Successive variants of a designed minibinder against a USP domain-containing protein

The target was a USP domain-containing protein from the fungus Piloderma croceum, and the binder was a minibinder of 68 residues.

Target sequence: MLFCPECLNQLQEVILYRRIPKMLMFSVVGQNISASKIIKLKTVNRSRKFYIKGIVYHGGFHFTSCIITTDGGVWFHDGQLGANCQYEKRLSDFSELELNTCNERQMSLVIYAQN

Starting binder sequence: MTIKLPKDQFDLDEDFELEFDLYINGVKTRVDLYYDAEEETIYVELDNGESTTYSAKNGEEFVITLEN

Backbone model:
């Protein structure tokens, strides 16, 4: 009697199909902190880099934000100034310390995504 | 300082590790955050020698409070 090799292979395919998030979000409360441009998530047998894509700043009872496009442009938005975003400069031209505040507002939420 | 990570963005049945840097009072500090799914516990190690643990059994967010 022959045993099916594919049945044995199916038993050996114990692959933990983990939903790797496409986006990671950090809420931050405190002063004098800056998040790195890149974070690394490791799961069972996988490692993924996540790249900073958005920052929400808060201060003076007001929120502002930066959006980082995939091509590396950094765009500033202040809803009190209108719906338009203003180009700042390249992400590569920011130090990580420069990202921690914007017009004296502190980082409140940071968004990372895979490329 | 407090960092909150919504749990629904992770698979809580699996161990995971996050590696990132924070600038704390102008000093770049490497953070290694490790989640143990069996214990439901977050372990945080800083490259300045500090380490802490946090229970992850309750709430919708991992909550990490770092003293400085």
């Amino acid at each position: 009697m022959l045993f099916c090799p594919e049945c044995l292979n199916q038993l050996q395919e114990v692959i933990l199909y983990r939903r790797i998030p496409k986006m990671l979000m950090f809420s931050v409360v405190g002063q004098n902190i800056s998040a790195s441009k890149i974070i690394k998530l490791k799961t069972v047998n996988r490692s993924r880099k996540f790249y900073i894509k958005g920052i929400v700043y808060h201060g003076g009872f007001h929120f502002t934000s930066c959006i980082i496009t995939t091509d590396g442009g950094v765009w500033f938005h202040d809803g009190q100034l209108g719906a338009n975003c203003q180009y700042e400069k390249r992400l590569s031209d920011f130090s990580e310390l420069e990202l921690n505040t914007c017009n004296e507002r502190q980082m409140s939420l940071v968004i990372y995504a895979q490329n | 300082m407090t960092i909150k990570l919504p749990k629904d963005q992770f698979d809580l049945d699996e161990d995971f590790e996050l590696e990132f840097d924070l600038y704390i009072n102008g000093v770049k500090t490497r953070v290694d955050l490790y989640y143990d799914a069996e214990e439901e516990t977050i372990y945080v190690e800083l490259d300045n020698g500090e380490s802490t643990t946090y229970s992850a059994k309750n709430g919708e967010e991992f909550v990490i409070t770092l003293e400085n």

Every structure, contact and outcome described here was computed by a model; none was measured in an experiment.

The first round combined F20M/D21T/D32T. When these mutations were introduced into the starting design, binding to the target was predicted to improve, and they were carried forward. F20 and D21 lay on the binder's second strand, whereas D32, on the third, had no steady contact with the target before or after its change to T. F20 had packed against the target's I39, and M20 reached both I39 and F26. D21 had bonded through its backbone to the target's S36 while its acidic side chain sat near the target's E96. T21 kept the backbone bonds and removed the like charge, which may have helped, although a salt bridge from the binder's E19 to the target's K42 was lost.

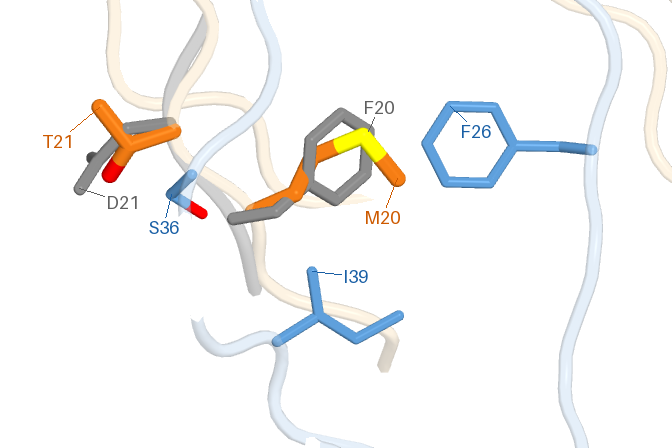
The F20M and D21T mutations near the target's F26, S36 and I39, with the old side chains in gray, the new ones in orange and the target's residues in blue. Each close-up shows one of several predicted models, with close polar atoms joined by dashes; the text goes by what most predictions agree on, which may be fewer bonds.

The second round tested E14D/E17D/E19L. For this variant, binding to the target probably deteriorated, and by a large margin, so the best design so far was kept. E14, in the loop before strand 2, had only grazed the target's T43. On the strand itself, E17 had paired with the target's K42 through backbone bonding, packing and a salt bridge, and E19 had bonded backbone to backbone with K40. The model could not place the variant with confidence, so there were no new contacts to compare. One plausible factor was that L19 removed a negative charge from a stretch facing two lysines, but the three changes were not separated.

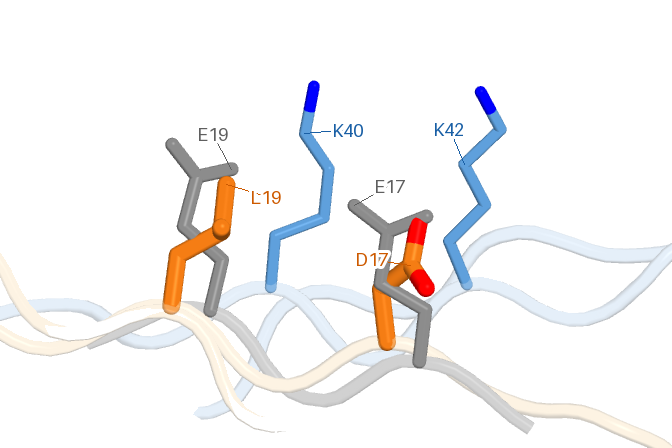
The E17D and E19L mutations beside the target's K40 and K42.

The third round carried T2K/E60K. Predicted effect on affinity: beneficial, and both mutations were carried forward. Residue 2 sat on the binder's first strand, where its backbone bonded to the backbone of the target's V29, and K2 preserved that bond. Residue 60 was in a loop with no steady target contact, as either E or K. The one recorded gain was at the neighboring K4, which now also packed against V29. That was a small change, and the contacts did not otherwise account for the improvement or show which mutation mattered.

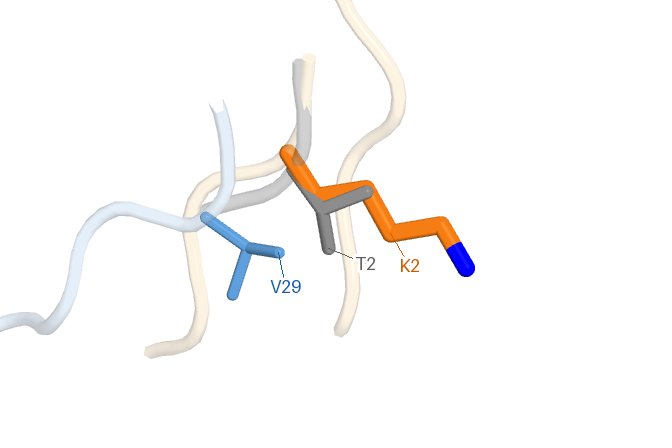
The T2K mutation at the target's V29.

The fourth round paired E17Q/M20E, both on strand 2. When they were introduced into the best design so far, binding to the target was predicted to decline greatly, and neither was kept. E17 had held the target's K42 by a salt bridge as well as by packing and backbone bonding, while M20 had packed on F26 and I39. The variant could not be modelled with confidence in the site. Placing a charged glutamate against two hydrophobic target residues probably contributed, since M20 had suited that surface by being nonpolar.

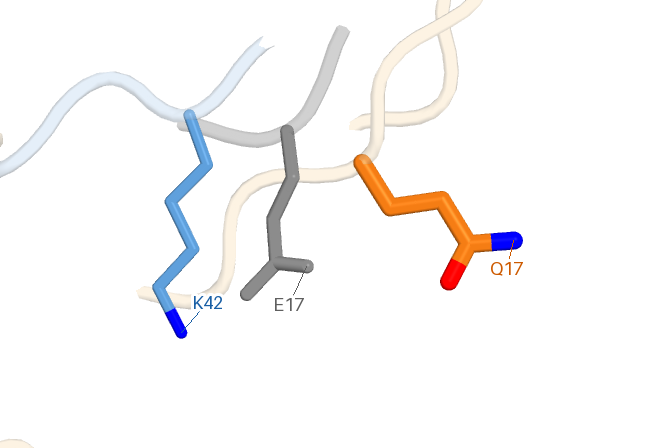
The E17Q mutation near the target's K42, with the variant laid onto the earlier design's pose.

The fifth round combined L18A/E19D/N25D. For this variant, binding to the target probably worsened by a wide margin, and the best design so far stood. L18 had packed on the target's L41, E19 had bonded through its backbone to K40, and N25, in the loop after strand 2, had made a backbone bond with N32. No reliable pose was obtained, so the fate of each contact was unknown. Alanine is much smaller than leucine and would be expected to cover less of L41, but that loss could not be told apart from the effects of the other two changes.

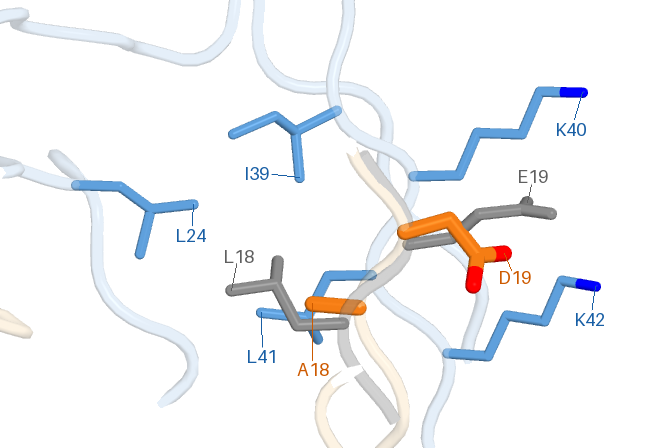
The L18A and E19D mutations near the target's L24, I39, K40, L41 and K42.

The sixth round introduced E14Y/F16Y, two aromatic residues at the start of the strand 2 region. Predicted effect on affinity: strongly detrimental, and both were dropped. In the best design so far, E14 had formed a salt bridge with the target's R19, and F16 had packed on L41. Y14 packed on L16 instead, while Y16 stayed on L41, added T43, and bonded through its side chain to the backbone of R19. E19 also regained a salt bridge with K42. The contact count therefore did not explain the result; the loss of a negative charge opposite R19 was one possible cost.

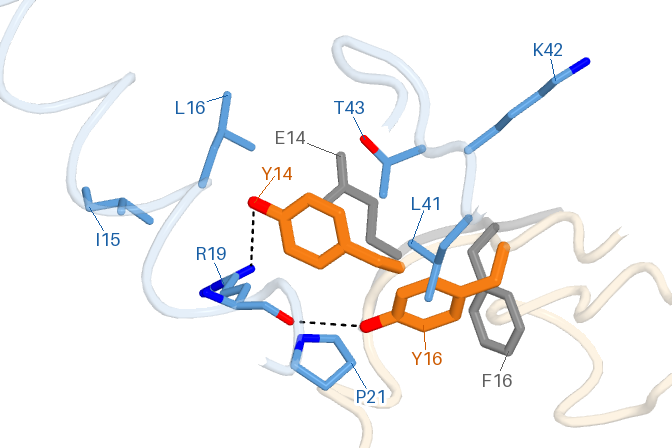
The E14Y and F16Y mutations near the target's I15, L16, R19, P21, L41, K42 and T43.

The seventh round brought together E17D/L18W/L22F, all on strand 2. When these mutations were introduced into the best design so far, binding to the target was predicted to fall far below it, and none was retained. D17 kept the backbone bonding with the target's K42 but lost the packing and salt bridge that E17 had supplied. W18 extended from L41 to F26 and I39, and F22, where L22 had packed on A35, also reached F26 and I33. K4 lost its packing on V29. The larger side chains touched more of the target, yet the prediction worsened; they may have been too bulky for the space, though the contacts did not prove it.

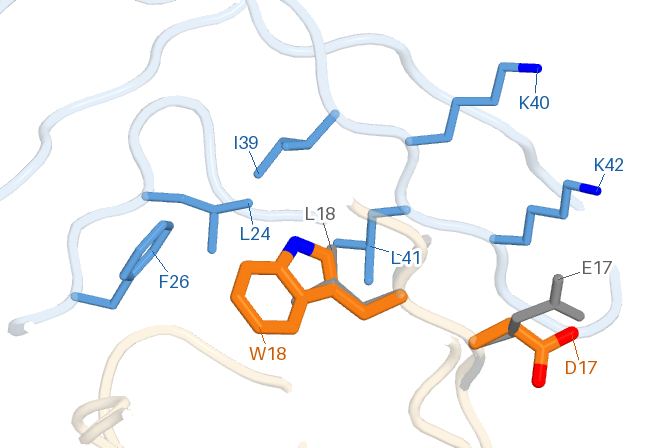
The E17D and L18W mutations near the target's L24, F26, I39, K40, L41 and K42.

The eighth round changed I42L/E67P. For this variant, binding to the target probably improved, and it became the best design so far. Neither position had a steady contact with the target before or after: residue 42 was on the fourth strand and residue 67 in the loop at the end of the chain. The recorded differences lay elsewhere, with L18 now packing on I39 as well as L41, and E19 again forming a salt bridge with K42. Any benefit was presumably indirect, and the contacts did not show how either mutation produced it.

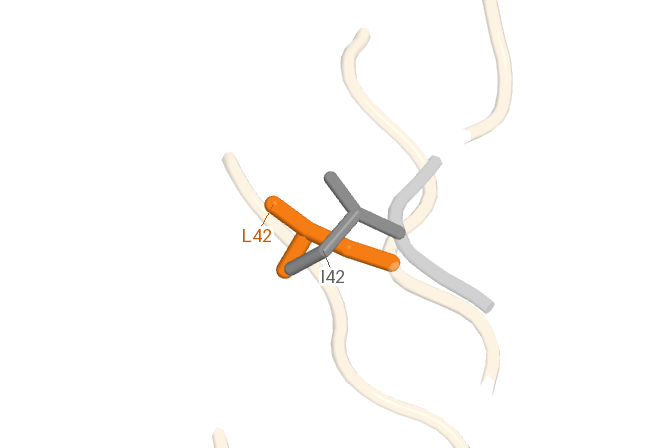
The I42L mutation, with no target residue close enough to be drawn.

The ninth round tested I3T/F16Y/N25Q. Predicted effect on affinity: detrimental, and severely so; the earlier residues were retained. I3, on strand 1, had packed on the target's F26, F16 on strand 2 had packed on L41, and N25 had bonded through its backbone to N32. The variant had no dependable pose. T3 is smaller and more polar than isoleucine, so it probably suited the aromatic F26 less well, but Y16 and Q25 were changed at the same time and could have shared the blame.

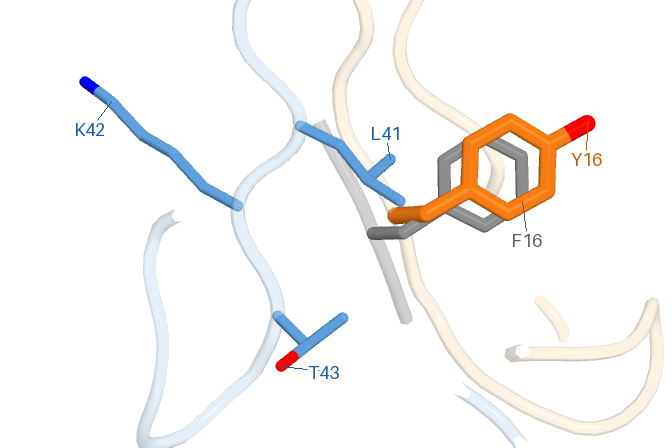
The F16Y mutation near the target's L41, K42 and T43, with the variant laid onto the earlier design's pose.

The tenth round introduced E17F/T21N on strand 2. When they were placed in the best design so far, binding to the target was predicted to decline, and both were set aside. F17 still packed on the target's K42 and kept the backbone bonding, but had no charge with which to form the former salt bridge. N21 made the same backbone bonds to S36 as T21 had. E19 also lost its salt bridge with K42. The weaker charge pairing around that lysine may have contributed to the decline.

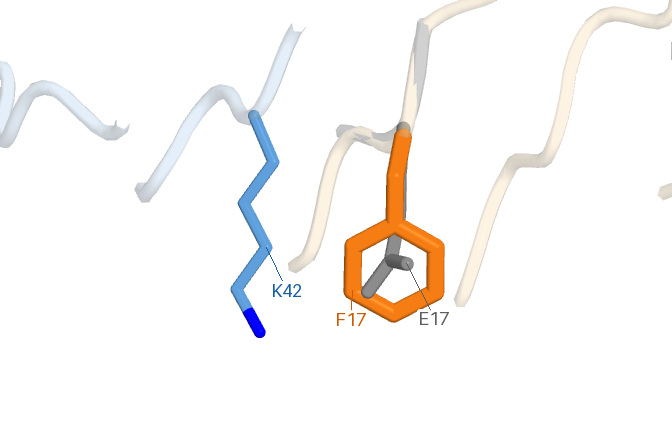
The E17F mutation beside the target's K42.

The eleventh round combined I3Y/E17S. For this variant, binding to the target probably deteriorated sharply, and the best design so far was unchanged. Y3 kept I3's packing on the target's F26, added V28 and I33, and bonded through its side chain to the backbone of S34. S17 retained only the backbone bonding with K42, without E17's packing or salt bridge. Nearby, K4 gained packing on S27, P6 lost its packing on M25, and Y23 exchanged its side-chain bond with E96 for an extra backbone bond to S34. The larger tyrosine may have disturbed its neighbors, which would fit contacts being both gained and lost.

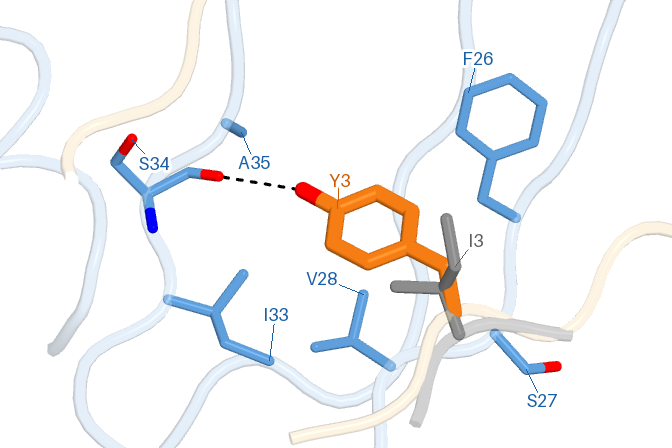
The I3Y mutation near the target's F26, S27, V28, I33, S34 and A35.

The twelfth round replaced three contact residues with polar ones, I3Q/F16Q/Y23T. Predicted effect on affinity: heavily detrimental, and none was adopted. I3 had packed on the target's F26 and F16 on L41. Y23, near the end of strand 2, had packed on S34, E96 and L97, bonded to E96 through its side chain, and paired with S34 through its backbone. The model found no trustworthy placement for the variant. Polar glutamines opposite F26 and L41 were probably a poor match, and threonine is too small to replace all that the tyrosine had covered.

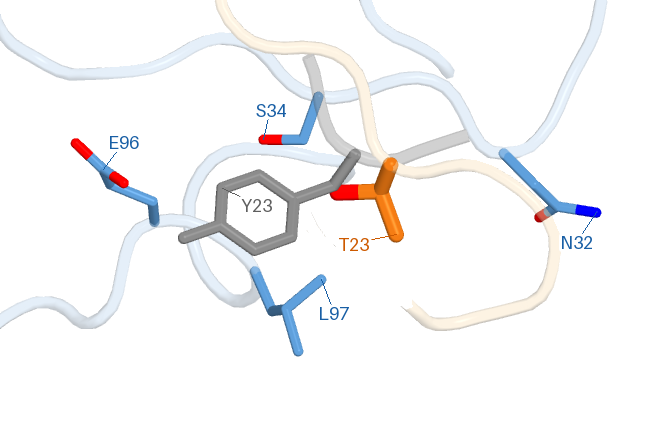
The Y23T mutation near the target's N32, S34, E96 and L97, with the variant laid onto the earlier design's pose.

The thirteenth round changed F10I/D11Y, in the loop after strand 1. When these mutations were introduced into the best design so far, binding to the target was predicted to drop steeply, and they were rejected. F10 had packed on the target's L24; I10 had no steady contact. D11 had packed on R19 and formed a salt bridge with it, whereas Y11 only brushed R18 and R19. The salt bridges of E14 with R19 and E17 with K42 disappeared too, and P6 left M25, despite new packing by K4 on S27, Q9 on M25 and L12 on I20. Losing an acidic partner for R19 was a likely part of the cost.

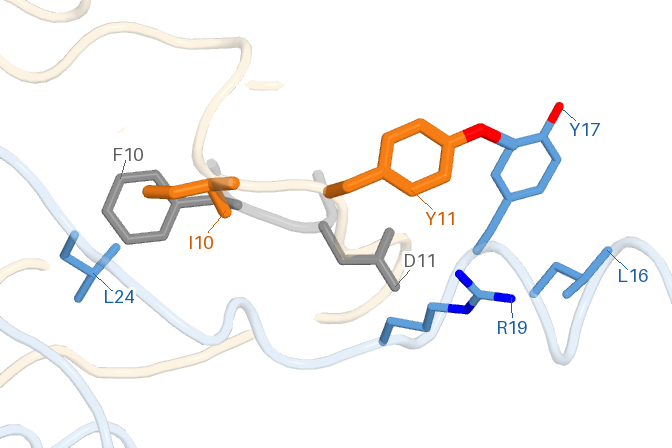
The F10I and D11Y mutations near the target's L16, Y17, R19 and L24.

The fourteenth round shortened two side chains, E14D/L22A. For this variant, binding to the target probably suffered a large loss, and the longer residues were kept. E14 had formed a salt bridge with the target's R19, which D14 merely grazed, although it carried the same charge. L22 had packed on A35, and A22 only skimmed S34. K4's packing on V29, P6's on M25 and E17's salt bridge with K42 were lost as well. The reduced reach of both shorter side chains probably mattered, but their shares could not be divided.

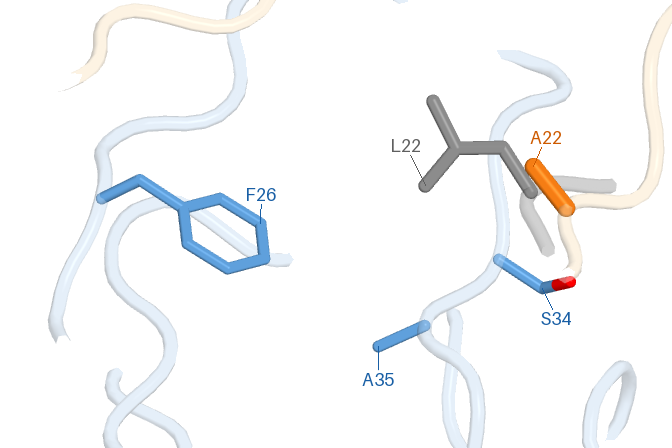
The L22A mutation near the target's F26, S34 and A35.

The fifteenth round tested K2T/L18A, the first of which restored the starting residue. Predicted effect on affinity: strongly detrimental, and neither was accepted. T2 kept the backbone bonding with the target's V29. L18 had packed on I39 and L41, but A18 made only slight contact with I39, K40 and L41. E17 lost both its packing on K42 and its salt bridge with it, and E19 lost its salt bridge with the same lysine. The contacts pointed to the smaller nonpolar surface at position 18 as the likelier problem, without excluding K2T.

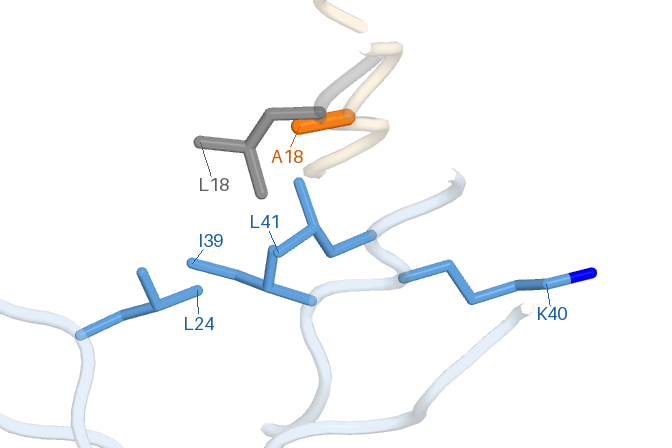
The L18A mutation near the target's L24, I39, K40 and L41.

The sixteenth round paired D13E/E17I. When they were introduced into the best design so far, binding to the target was predicted to hold about steady; with no gain, the variant was not carried forward. Position 13, in the loop before strand 2, had no steady target contact as either acid. I17 kept the backbone bonding with the target's K42 but lost E17's packing and salt bridge, while E19 gained packing on that lysine. The nearby E19 may have compensated, which suggested that a charge at position 17 was not strictly required.

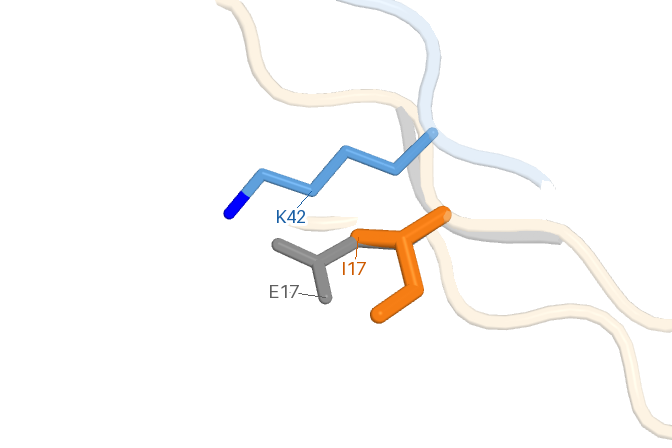
The E17I mutation beside the target's K42.

The seventeenth round combined M1L/E14M/L18N. For this variant, binding to the target probably deteriorated greatly, and the best design so far was retained. M1, at the start of the chain, had packed on the target's I33; E14 had held R19 by a salt bridge; and L18 had packed on I39 and L41. No credible pose emerged. M14 gave up the charge that had faced R19, and N18 put a polar side chain against two hydrophobic residues, so either could have been costly.

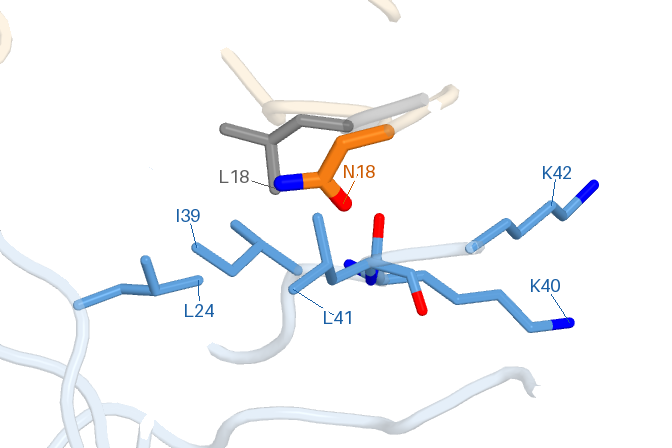
The L18N mutation near the target's L24, I39, K40, L41 and K42, with the variant laid onto the earlier design's pose.

The eighteenth round introduced E17D/I24Y/N25L. Predicted effect on affinity: detrimental by a wide margin, and all three were discarded. D17 retained the backbone bonding with the target's K42 but not E17's packing or salt bridge. Y24, like I24 before it, just touched N32, and L25 preserved N25's backbone bond with that residue. P6 lost its packing on M25, and E19 its salt bridge with K42. Weaker pairing with K42 was one probable factor, though these contacts alone seemed a modest explanation for so large a decline.

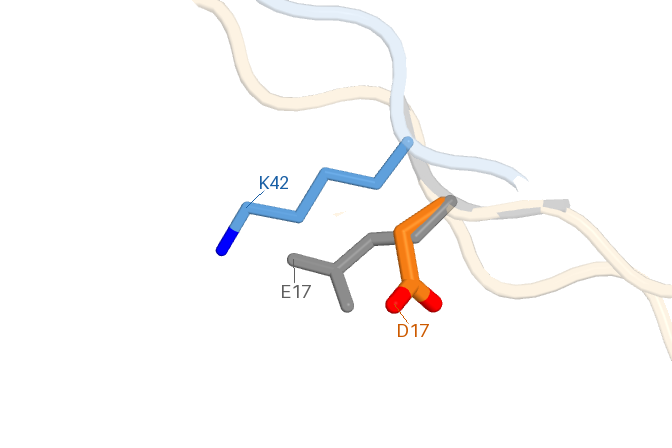
The E17D mutation beside the target's K42.

The nineteenth round changed F10V/D15N, in the loop between the first two strands. When these mutations were introduced into the best design so far, binding to the target was predicted to become far weaker, and both were left out. F10 had packed on the target's L24, while D15 had made only marginal contact with T43 and V44. The variant was not placed with confidence. Valine is smaller than phenylalanine and lacks its aromatic ring, so it probably covered L24 less well; the contribution of D15N remained unclear.

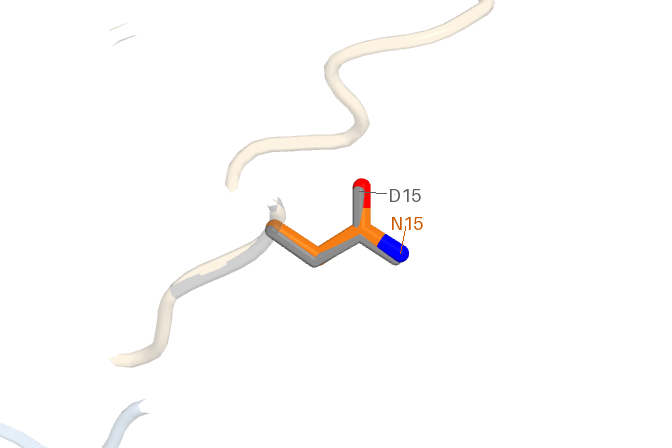
The D15N mutation, with the variant laid onto the earlier design's pose and no target residue close enough to be drawn.

The best design overall was therefore the one reached in the eighth round, carrying T2K/F20M/D21T/D32T/I42L/E60K/E67P. It was predicted to bind far better than the starting design.

Final binder sequence: MKIKLPKDQFDLDEDFELEMTLYINGVKTRVTLYYDAEEETLYVELDNGESTTYSAKNGKEFVITLPN

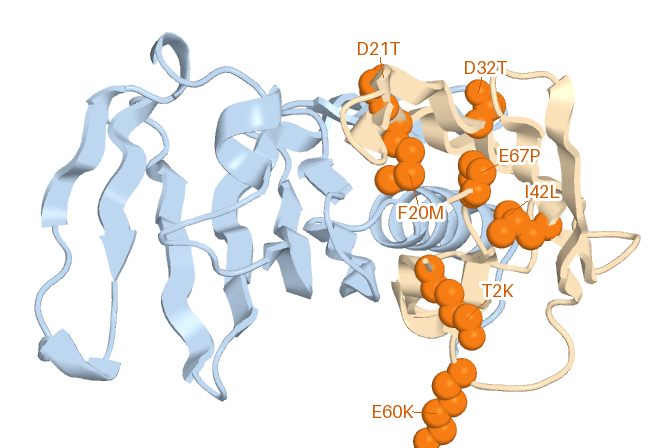
The whole final complex, with the target in pale blue, the binder in pale orange and the side chains that differ from the start shown as orange spheres.

Taken together, the predictions favored a binder whose first two strands paired with the target's strands and whose side chains matched the surface beside them. Because every round changed at least two residues, these lessons are tendencies rather than proven effects of single mutations. Nonpolar side chains of fitting size were favored at positions 3, 18, 20 and 22, facing the target's F26, I39, L41 and A35. At position 18, leucine outlasted alanine, asparagine and tryptophan, which argued against side chains that were too small, polar or very large. Phenylalanine was retained at 10 and 16, against L24 and L41, and tyrosine at 23, where it met S34, E96 and L97.

The target's basic residues favored acidic partners: D11 and E14 for R19, and E19 for K42. Length seemed to matter as well, since aspartate in place of glutamate at 14 appeared only in variants that fared much worse. Position 17 was less clear, because isoleucine was tolerated there in one pairing while aspartate, glutamine, serine and phenylalanine all appeared in weaker variants. Near the target's acidic E96, an uncharged threonine at position 21 appeared preferable to aspartate. The things to avoid were polar or charged residues against the hydrophobic patch, oversized replacements on strand 2, and the loss of acids facing R19. Extra contacts alone were a poor guide, and some favorable changes lay at positions that never touched the target.